Researcher: How does a small helical binder grip a site where charged side chains and exposed backbone lie among only a few hydrophobic groups? That is the problem on this patch of 6-pyruvoyltetrahydropterin synthase from Emiliania huxleyi.

The target sequence is: MEPTSSAEDAGVYSVSVRGRAQIAHSFKGELFGAAQALHGCTYVVDAVCRGVQLQAGANYLVDICAAESALKAALARYDRRNLDDLAEFAGDNTTCERVARAVWERVAAALPRPPALASLQIVVRESDVARVEYERSLGASD

The starting minibinder, 63 residues long, is: QSLREEIEEFFRAYPDADKDDLRVFALIFAQKFKSDEEFEEFKREFPEFAEFLETDEDLKKFR

Predicted starting complex, target first:
Amino acid sequence: MEPTSSAEDAGVYSVSVRGRAQIAHSFKGELFGAAQALHGCTYVVDAVCRGVQLQAGANYLVDICAAESALKAALARYDRRNLDDLAEFAGDNTTCERVARAVWERVAAALPRPPALASLQIVVRESDVARVEYERSLGASD
Amino acid sequence: QSLREEIEEFFRAYPDADKDDLRVFALIFAQKFKSDEEFEEFKREFPEFAEFLETDEDLKKFR
């Protein structure tokens, strides 16, 4: 049985969870100036799950506790680490953009994938004046 | 939020922090001191952490 299309909403549901990671890193390249030296950073990170339908029965887009756990697990890989020591970043400066993509990949791998869940956005904040976002569609589960 | 409050939050969130954890925290905090006076006050309040900052080879530049 199909839901009635006349009640269909053009809106998008977003479920957002937040975590933090305390890291150290250094950047290679003269254009980075002082950031070439080892320094510390607190990331405030949001994982934003998006979709246009709620799951039948449960009536939510995605389990918020599962999303929160996925983000916590992803950030735990980096929390209290020098990112220069992590092989997954070898050869890359760990800019907010690079970290956002790494967190995206780990969260996407850990999230439950109901058909209603359409995309994931990772938002990384290093300060209260700027943020970096990385967003991709979530494909159908393999 | 004041630097003191941020430092207290770190220790509250990580009560079992080990030496490697403290090194990351030190790198975060060292960039936030606005004056030598603020740093000297921090050293008085968190003496074990301050000793670590003063003796660690990679952290010498913050002393």

Modeller: All structures and binding outcomes here are computed predictions, not measurements. The binder's second helix supplies most of the starting interface. Its Asp21, Val24 and Phe25 meet the target's loop residue Arg80, Leu27 lies against target Leu38 and His39, and Ile28 and Gln31 reach the target strand carrying Gly40. Binder Phe10 and Tyr14 both touch target Gln22.

Researcher: Does the Asp21Glu variant lose or gain affinity relative to the starting design?

Modeller: It gains predicted affinity. Both acids pack against target Arg80 and form a salt bridge with it, but binder Tyr14 now also hydrogen-bonds to that arginine. Glutamate's extra methylene may let Arg80 sit where both partners reach it. This becomes the parent sequence, the best so far, on which the next variant is built.

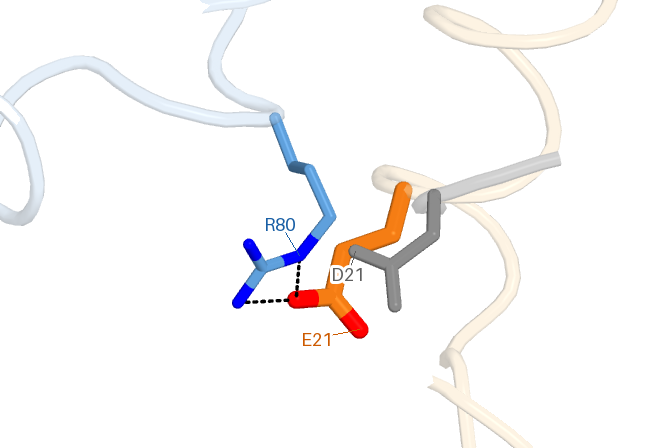
Asp21Glu beside target Arg80, with the old side chain gray, the new one orange and the target's residues blue. In every panel, a dashed line is a polar contact in that particular model; some don't hold up in repeat predictions, and the text doesn't count them.

Researcher: What happens to affinity when Phe10Gln+Ile28Gln+Gln31Leu is introduced?

Modeller: Predicted affinity falls steeply, and the binder cannot be placed reliably. In the parent sequence, Phe10 rests on target Arg80, Ile28 covers target Gln22, Gly40 and Cys41, and Gln31 only grazes the site. Making two hydrophobic side chains polar probably costs packing, though no substitution is isolated.

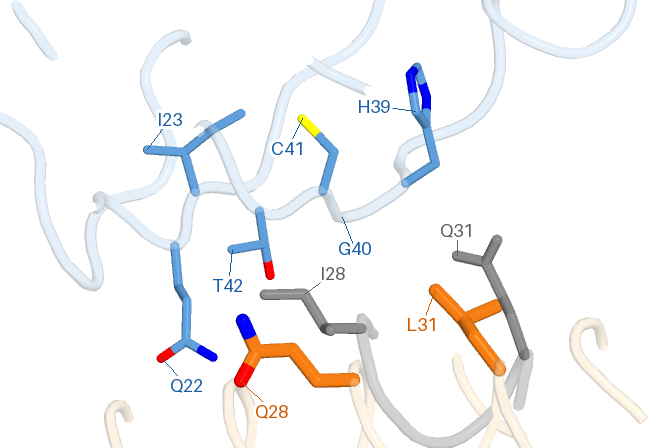
Ile28Gln and Gln31Leu, overlaid on the earlier pose, near target Gln22, His39, Gly40 and Cys41.

Researcher: Judge Tyr14Asp+Ile28Thr: does binding drop?

Modeller: Yes, modelled binding drops sharply, with no dependable pose. Aspartate is probably too short to reproduce Tyr14's hydrogen bonds to target Asp79 and Arg80, while threonine puts a hydroxyl where Ile28 offers only hydrocarbon. Either could be responsible.

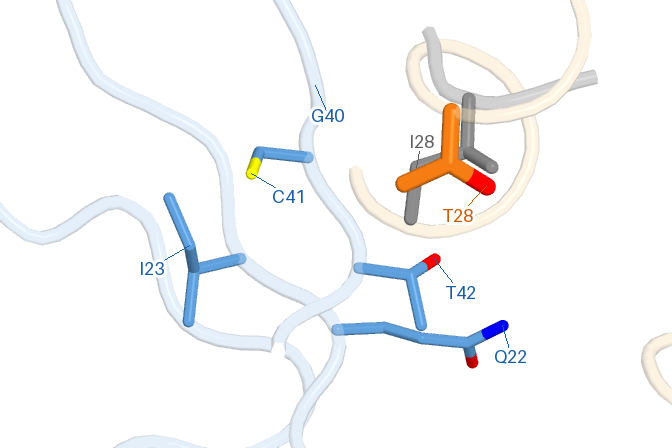
Ile28Thr with target Gln22, Gly40 and Cys41.

Researcher: Gain, loss or no change from Glu21Lys?

Modeller: A large predicted loss. No bound arrangement is trustworthy, but the chemistry suggests a reason: the acid that pairs with target Arg80 becomes a positive charge, which should repel it.

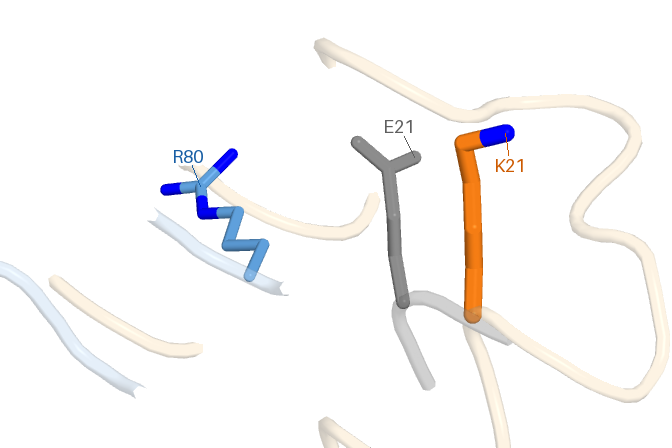
Glu21Lys beside target Arg80.

Researcher: Does Glu21Asp+Ile28Leu lose or gain affinity against the parent sequence?

Modeller: It is predicted to lose heavily and has no convincing pose. Asp21 merely restores the starting residue, which can pair with target Arg80, so suspicion falls on Leu28. Leucine branches farther from the backbone than isoleucine and may fit poorly against the target strands at Gln22 and Gly40.

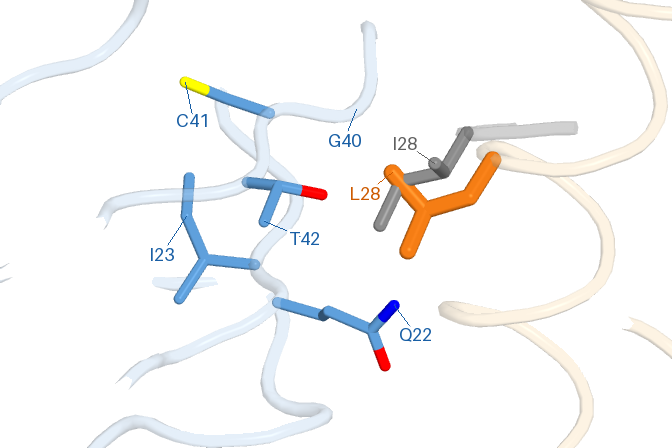
Ile28Leu with target Gln22, Gly40 and Cys41.

Researcher: What does Glu21Tyr do to affinity?

Modeller: Computed affinity falls a long way, and the binder's position becomes uncertain. Tyrosine can stack against arginine but cannot replace the salt bridge to target Arg80, which suggests that charge matters here.

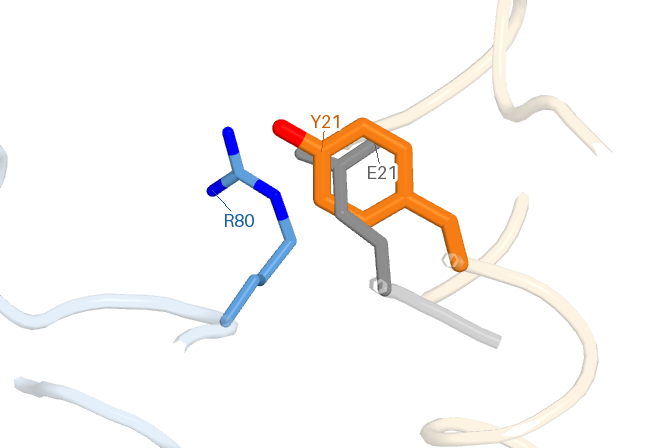
Glu21Tyr, overlaid on the earlier pose, beside target Arg80.

Researcher: Judge Tyr14Arg: does binding drop?

Modeller: Yes, predicted binding drops greatly, leaving no reliable complex. The loop tyrosine packs against target Arg80 and hydrogen-bonds to it and to Asp79. An arginine might pair with that aspartate, but losing the ring and bringing a positive charge toward Arg80 probably outweighs any benefit.

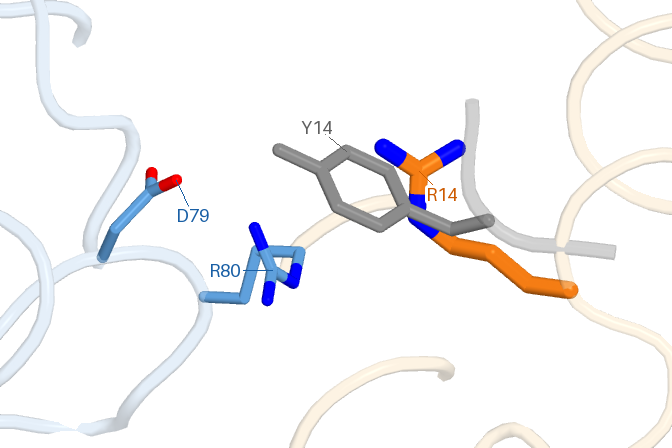
Tyr14Arg with target Asp79 and Arg80.

Researcher: Gain, loss or no change from Arg23Lys+Ile28Val?

Modeller: A predicted gain, and both substitutions are kept. Val28 retains isoleucine's contacts with target Gln22, Gly40 and Cys41. Binder residue 23 only brushes target Leu38 either way, while binder Asp58 now packs against that leucine. Valine keeps the branch next to the backbone with less bulk, which may seat the helix better, though Lys23 could contribute.

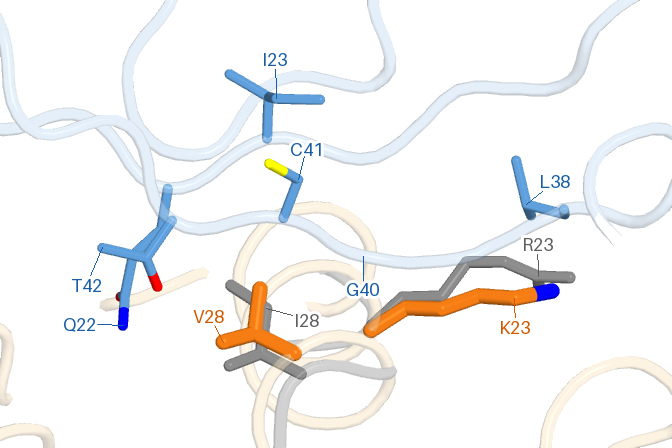
Ile28Val and Arg23Lys with target Gln22, Leu38, Gly40 and Cys41.

Researcher: Does Tyr14Phe+Val24Thr lose or gain affinity?

Modeller: It loses predicted affinity. Phe14 still lies against target Arg80 but lacks the hydroxyl to hydrogen-bond with it. Thr24 keeps valine's contacts with target Ile23, Ala24, Arg80 and Arg81 and adds a hydrogen bond to the Arg80 backbone. That bond apparently fails to repay the lost one, the cost of burying a polar group, or both.

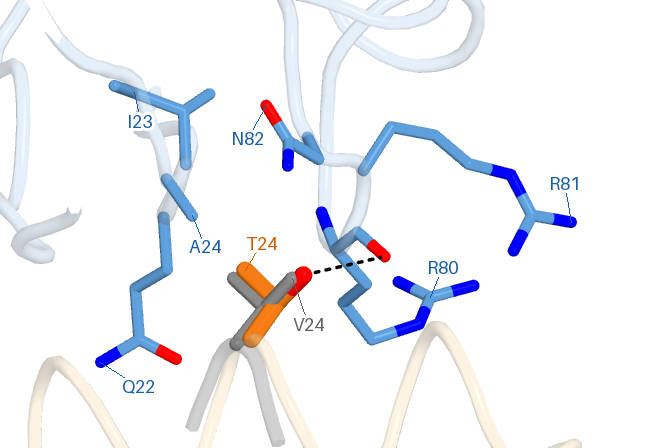
Val24Thr among target Ile23, Ala24, Arg80 and Arg81.

Researcher: What happens to affinity with Tyr14Trp?

Modeller: Modelled affinity falls sharply. Tyrosine's packing and hydrogen bond with target Arg80 vanish, and tryptophan finds no lasting contact of its own. Binder Phe10 also leaves Arg80, so the larger ring may disturb the whole arrangement around that arginine.

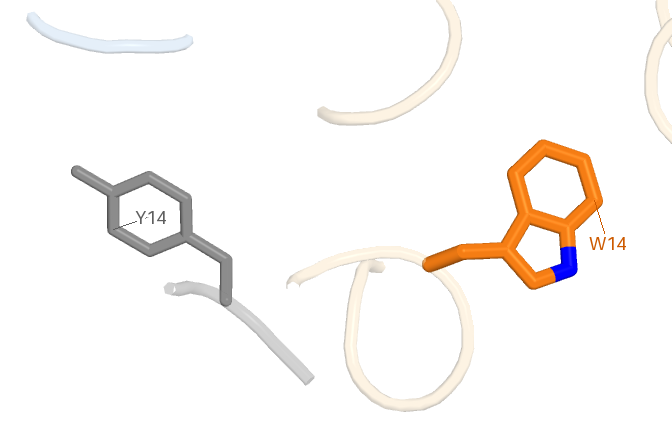
Tyr14Trp, with the old binder overlaid on the new pose and no target residue near enough to draw.

Researcher: Judge Leu27Ser+Gln31Tyr: does binding drop?

Modeller: Yes, it is predicted to drop. Ser27 keeps leucine's contact with target His39 but not Leu38, and Tyr31 gives up glutamine's hydrogen bond to the target Gly40 backbone. Binder Lys23 settles against Leu38, while Val28 loses target Gln22. Both substitutions plausibly loosen this end of the helix.

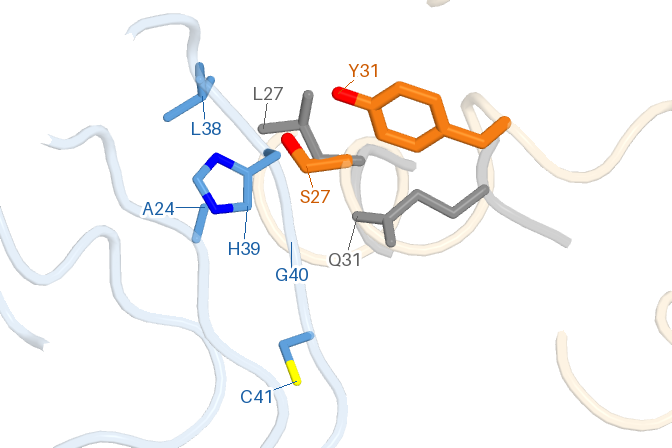
Leu27Ser and Gln31Tyr with target Leu38, His39 and Gly40.

Researcher: Gain, loss or no change from Phe25Met?

Modeller: A computed gain, so Met25 joins the parent sequence. Phenylalanine by now only skims target Gln22, whereas methionine packs against both Gln22 and Arg80, probably because a flexible chain fits where a rigid ring cannot. Binder Glu6 gains a hydrogen bond to Gln22 and Val24 reaches target Asn82, although Val28 loses target Cys41.

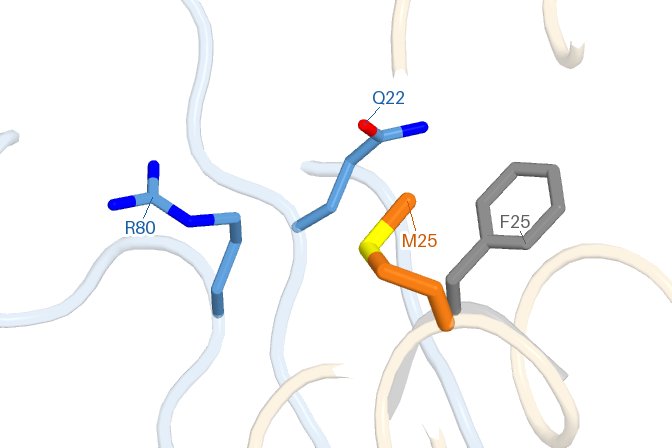
Phe25Met with target Gln22 and Arg80.

Researcher: Does Glu21Arg+Val28Asn+Gln31Leu lose or gain affinity?

Modeller: It loses a great deal of predicted affinity. Arg21 trades the salt bridge with target Arg80 for a hydrogen bond to the target Asp79 backbone and sits near the like charge of target Arg81. Leu31 cannot hydrogen-bond to target Gly40, and Tyr14's bond to Arg80 goes too. Asn28 keeps valine's packing and adds hydrogen bonds to target Thr42 and the Ile23 backbone, but these apparently cannot compensate.

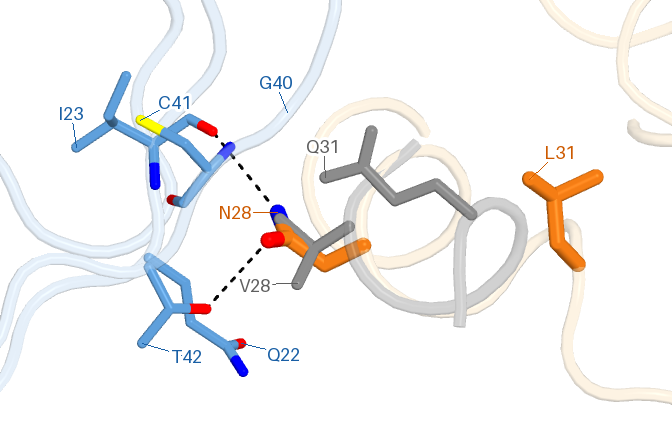
Val28Asn and Gln31Leu with target Gln22, Ile23, Gly40 and Thr42.

Researcher: What happens to affinity when Phe33Ile+Phe52Ile is introduced?

Modeller: Predicted affinity rises, and both are carried forward. Neither position, in a loop and the fourth helix respectively, holds onto the target before or after. Elsewhere, binder Gln31 adds packing against target Gly40, and binder Lys61 hydrogen-bonds to the target Leu38 backbone. The binder may repack internally, but direct contacts do not explain the gain.

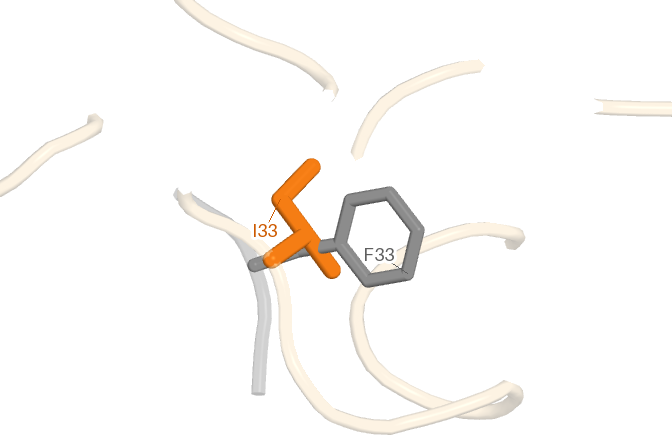
Phe33Ile, with no target residue near enough to draw.

Researcher: Judge Glu21Gln+Met25Glu: does binding drop?

Modeller: Yes, modelled binding drops steeply. Gln21 touches target Arg80 and Arg81 without a salt bridge. Glu25 forms one with Arg80 but gives up methionine's packing. Binder Tyr14 shifts its hydrogen bond from Arg80 to target Asp79, and binder Glu6 and Lys61 lose theirs. Even with a new salt bridge from binder Asp18 to Arg81, moving the acid along the helix seems a poor exchange.

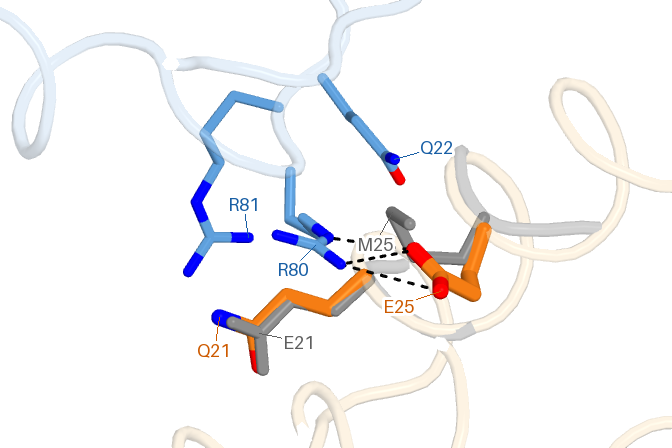
Glu21Gln and Met25Glu with target Gln22, Arg80 and Arg81.

Researcher: Gain, loss or no change from Ile7Ala+Asp20Ser+Glu54Asp?

Modeller: A predicted gain, and all three enter the parent sequence. None of these positions touches the target consistently before or after, and the hydrogen bonds from binder Glu6 to target Gln22 and from binder Lys61 to target Leu38 disappear. The contacts leave this result unexplained.

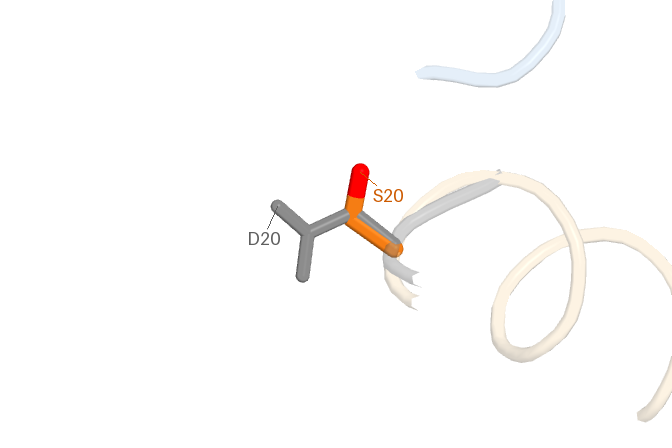
Asp20Ser, with no target residue close enough to show.

Researcher: Does Phe39Tyr+Leu59Phe lose or gain affinity?

Modeller: Neither: predicted affinity stays about the same, and the parent sequence is retained. These positions, in the third and fifth helices, have no persistent target contact in either form. Binder Lys61 regains its bond to the target Leu38 backbone, which suggests that this bond counts for little.

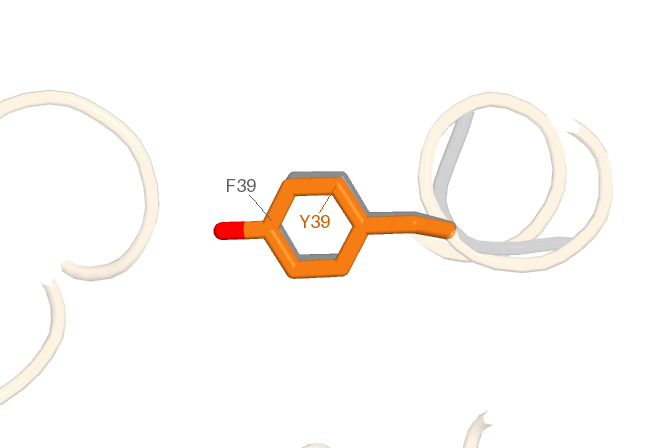
Phe39Tyr, with no target residue within drawing range.

Researcher: What does Phe10Leu+Leu27Val+Lys32Tyr do to affinity?

Modeller: Computed affinity falls greatly. Binder residue 10 moves from target Arg80 to Gln22, Val27 keeps target His39 but loses Leu38, and residue 32 only grazes target Thr42 either way. Binder Met25 loses Gln22 and Asp58 loses Leu38, although Val24 and Gln31 pick up target Asn82 and His39 respectively. Thinner packing around Arg80 and Leu38 is a plausible cause, but the substitutions cannot be separated.

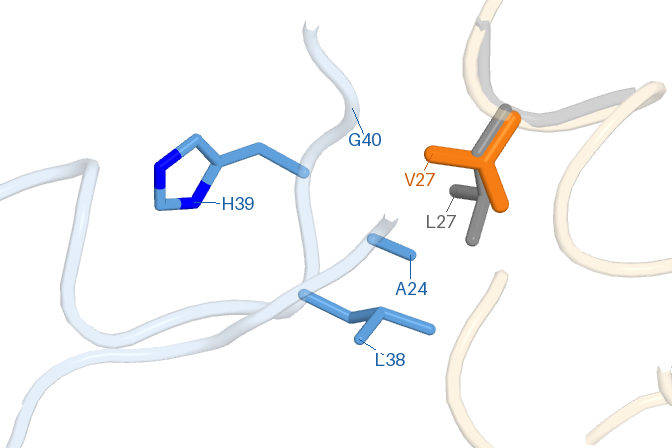
Leu27Val with target Ala24, Leu38, His39 and Gly40.

Researcher: Judge Glu21Gln+Val24Ala: does binding drop?

Modeller: Yes, predicted binding drops by a wide margin, with no credible pose. Glutamine removes the charge facing target Arg80, and alanine shortens the side chain that sits among target Ile23, Ala24, Arg80 and Arg81. Either loss could undermine the interface.

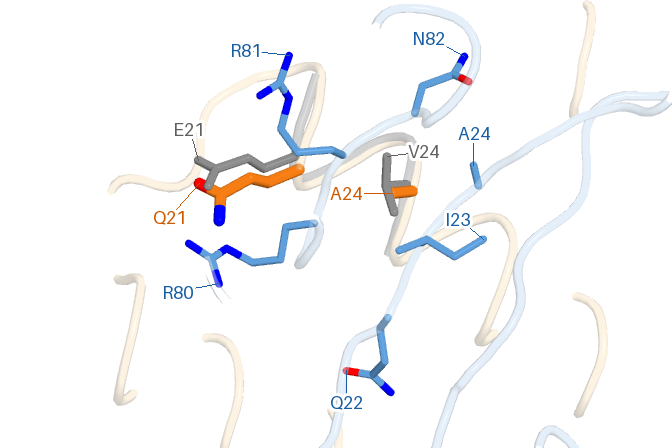
Val24Ala and Glu21Gln, overlaid on the earlier pose, with target Ile23, Ala24, Arg80 and Arg81.

Researcher: Which design is best overall?

Modeller: It is the one carrying Ile7Ala+Asp20Ser+Asp21Glu+Arg23Lys+Phe25Met+Ile28Val+Phe33Ile+Phe52Ile+Glu54Asp. It is predicted to bind far better than the start, and its interface is modelled with confidence.

Its sequence is: QSLREEAEEFFRAYPDADKSELKVMALVFAQKIKSDEEFEEFKREFPEFAEILDTDEDLKKFR

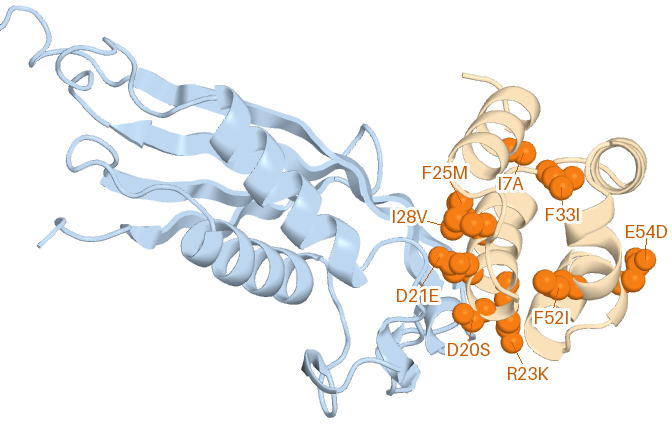
The whole final complex, with the target pale blue, the binder pale orange and side chains that differ from the start as orange spheres.

Researcher: What does this target want from a binder?

Modeller: Above all, the predictions favor surrounding target Arg80. Binder Glu21 supplies the negative charge, Tyr14 a ring and a hydrogen bond, Phe10 further aromatic packing, and Met25 a flexible chain that also reaches target Gln22. Along the second helix, they favor a compact, hydrophobic valine at 24, a leucine at 27 long enough to span target Leu38 and His39, a small, beta-branched, nonpolar residue at 28, and glutamine at 31 to bond with the target Gly40 backbone. Those four preferences are less certain, because they come from combined substitutions.

The predictions disfavor a positive or neutral residue at 21, a charged or oversized one at 14, and variants with leucine or polar side chains at 28 or shorter ones at 27. Positions away from the interface are worth varying, but a new hydrogen bond or salt bridge is not expected to help when it comes at the expense of the fit around target Arg80.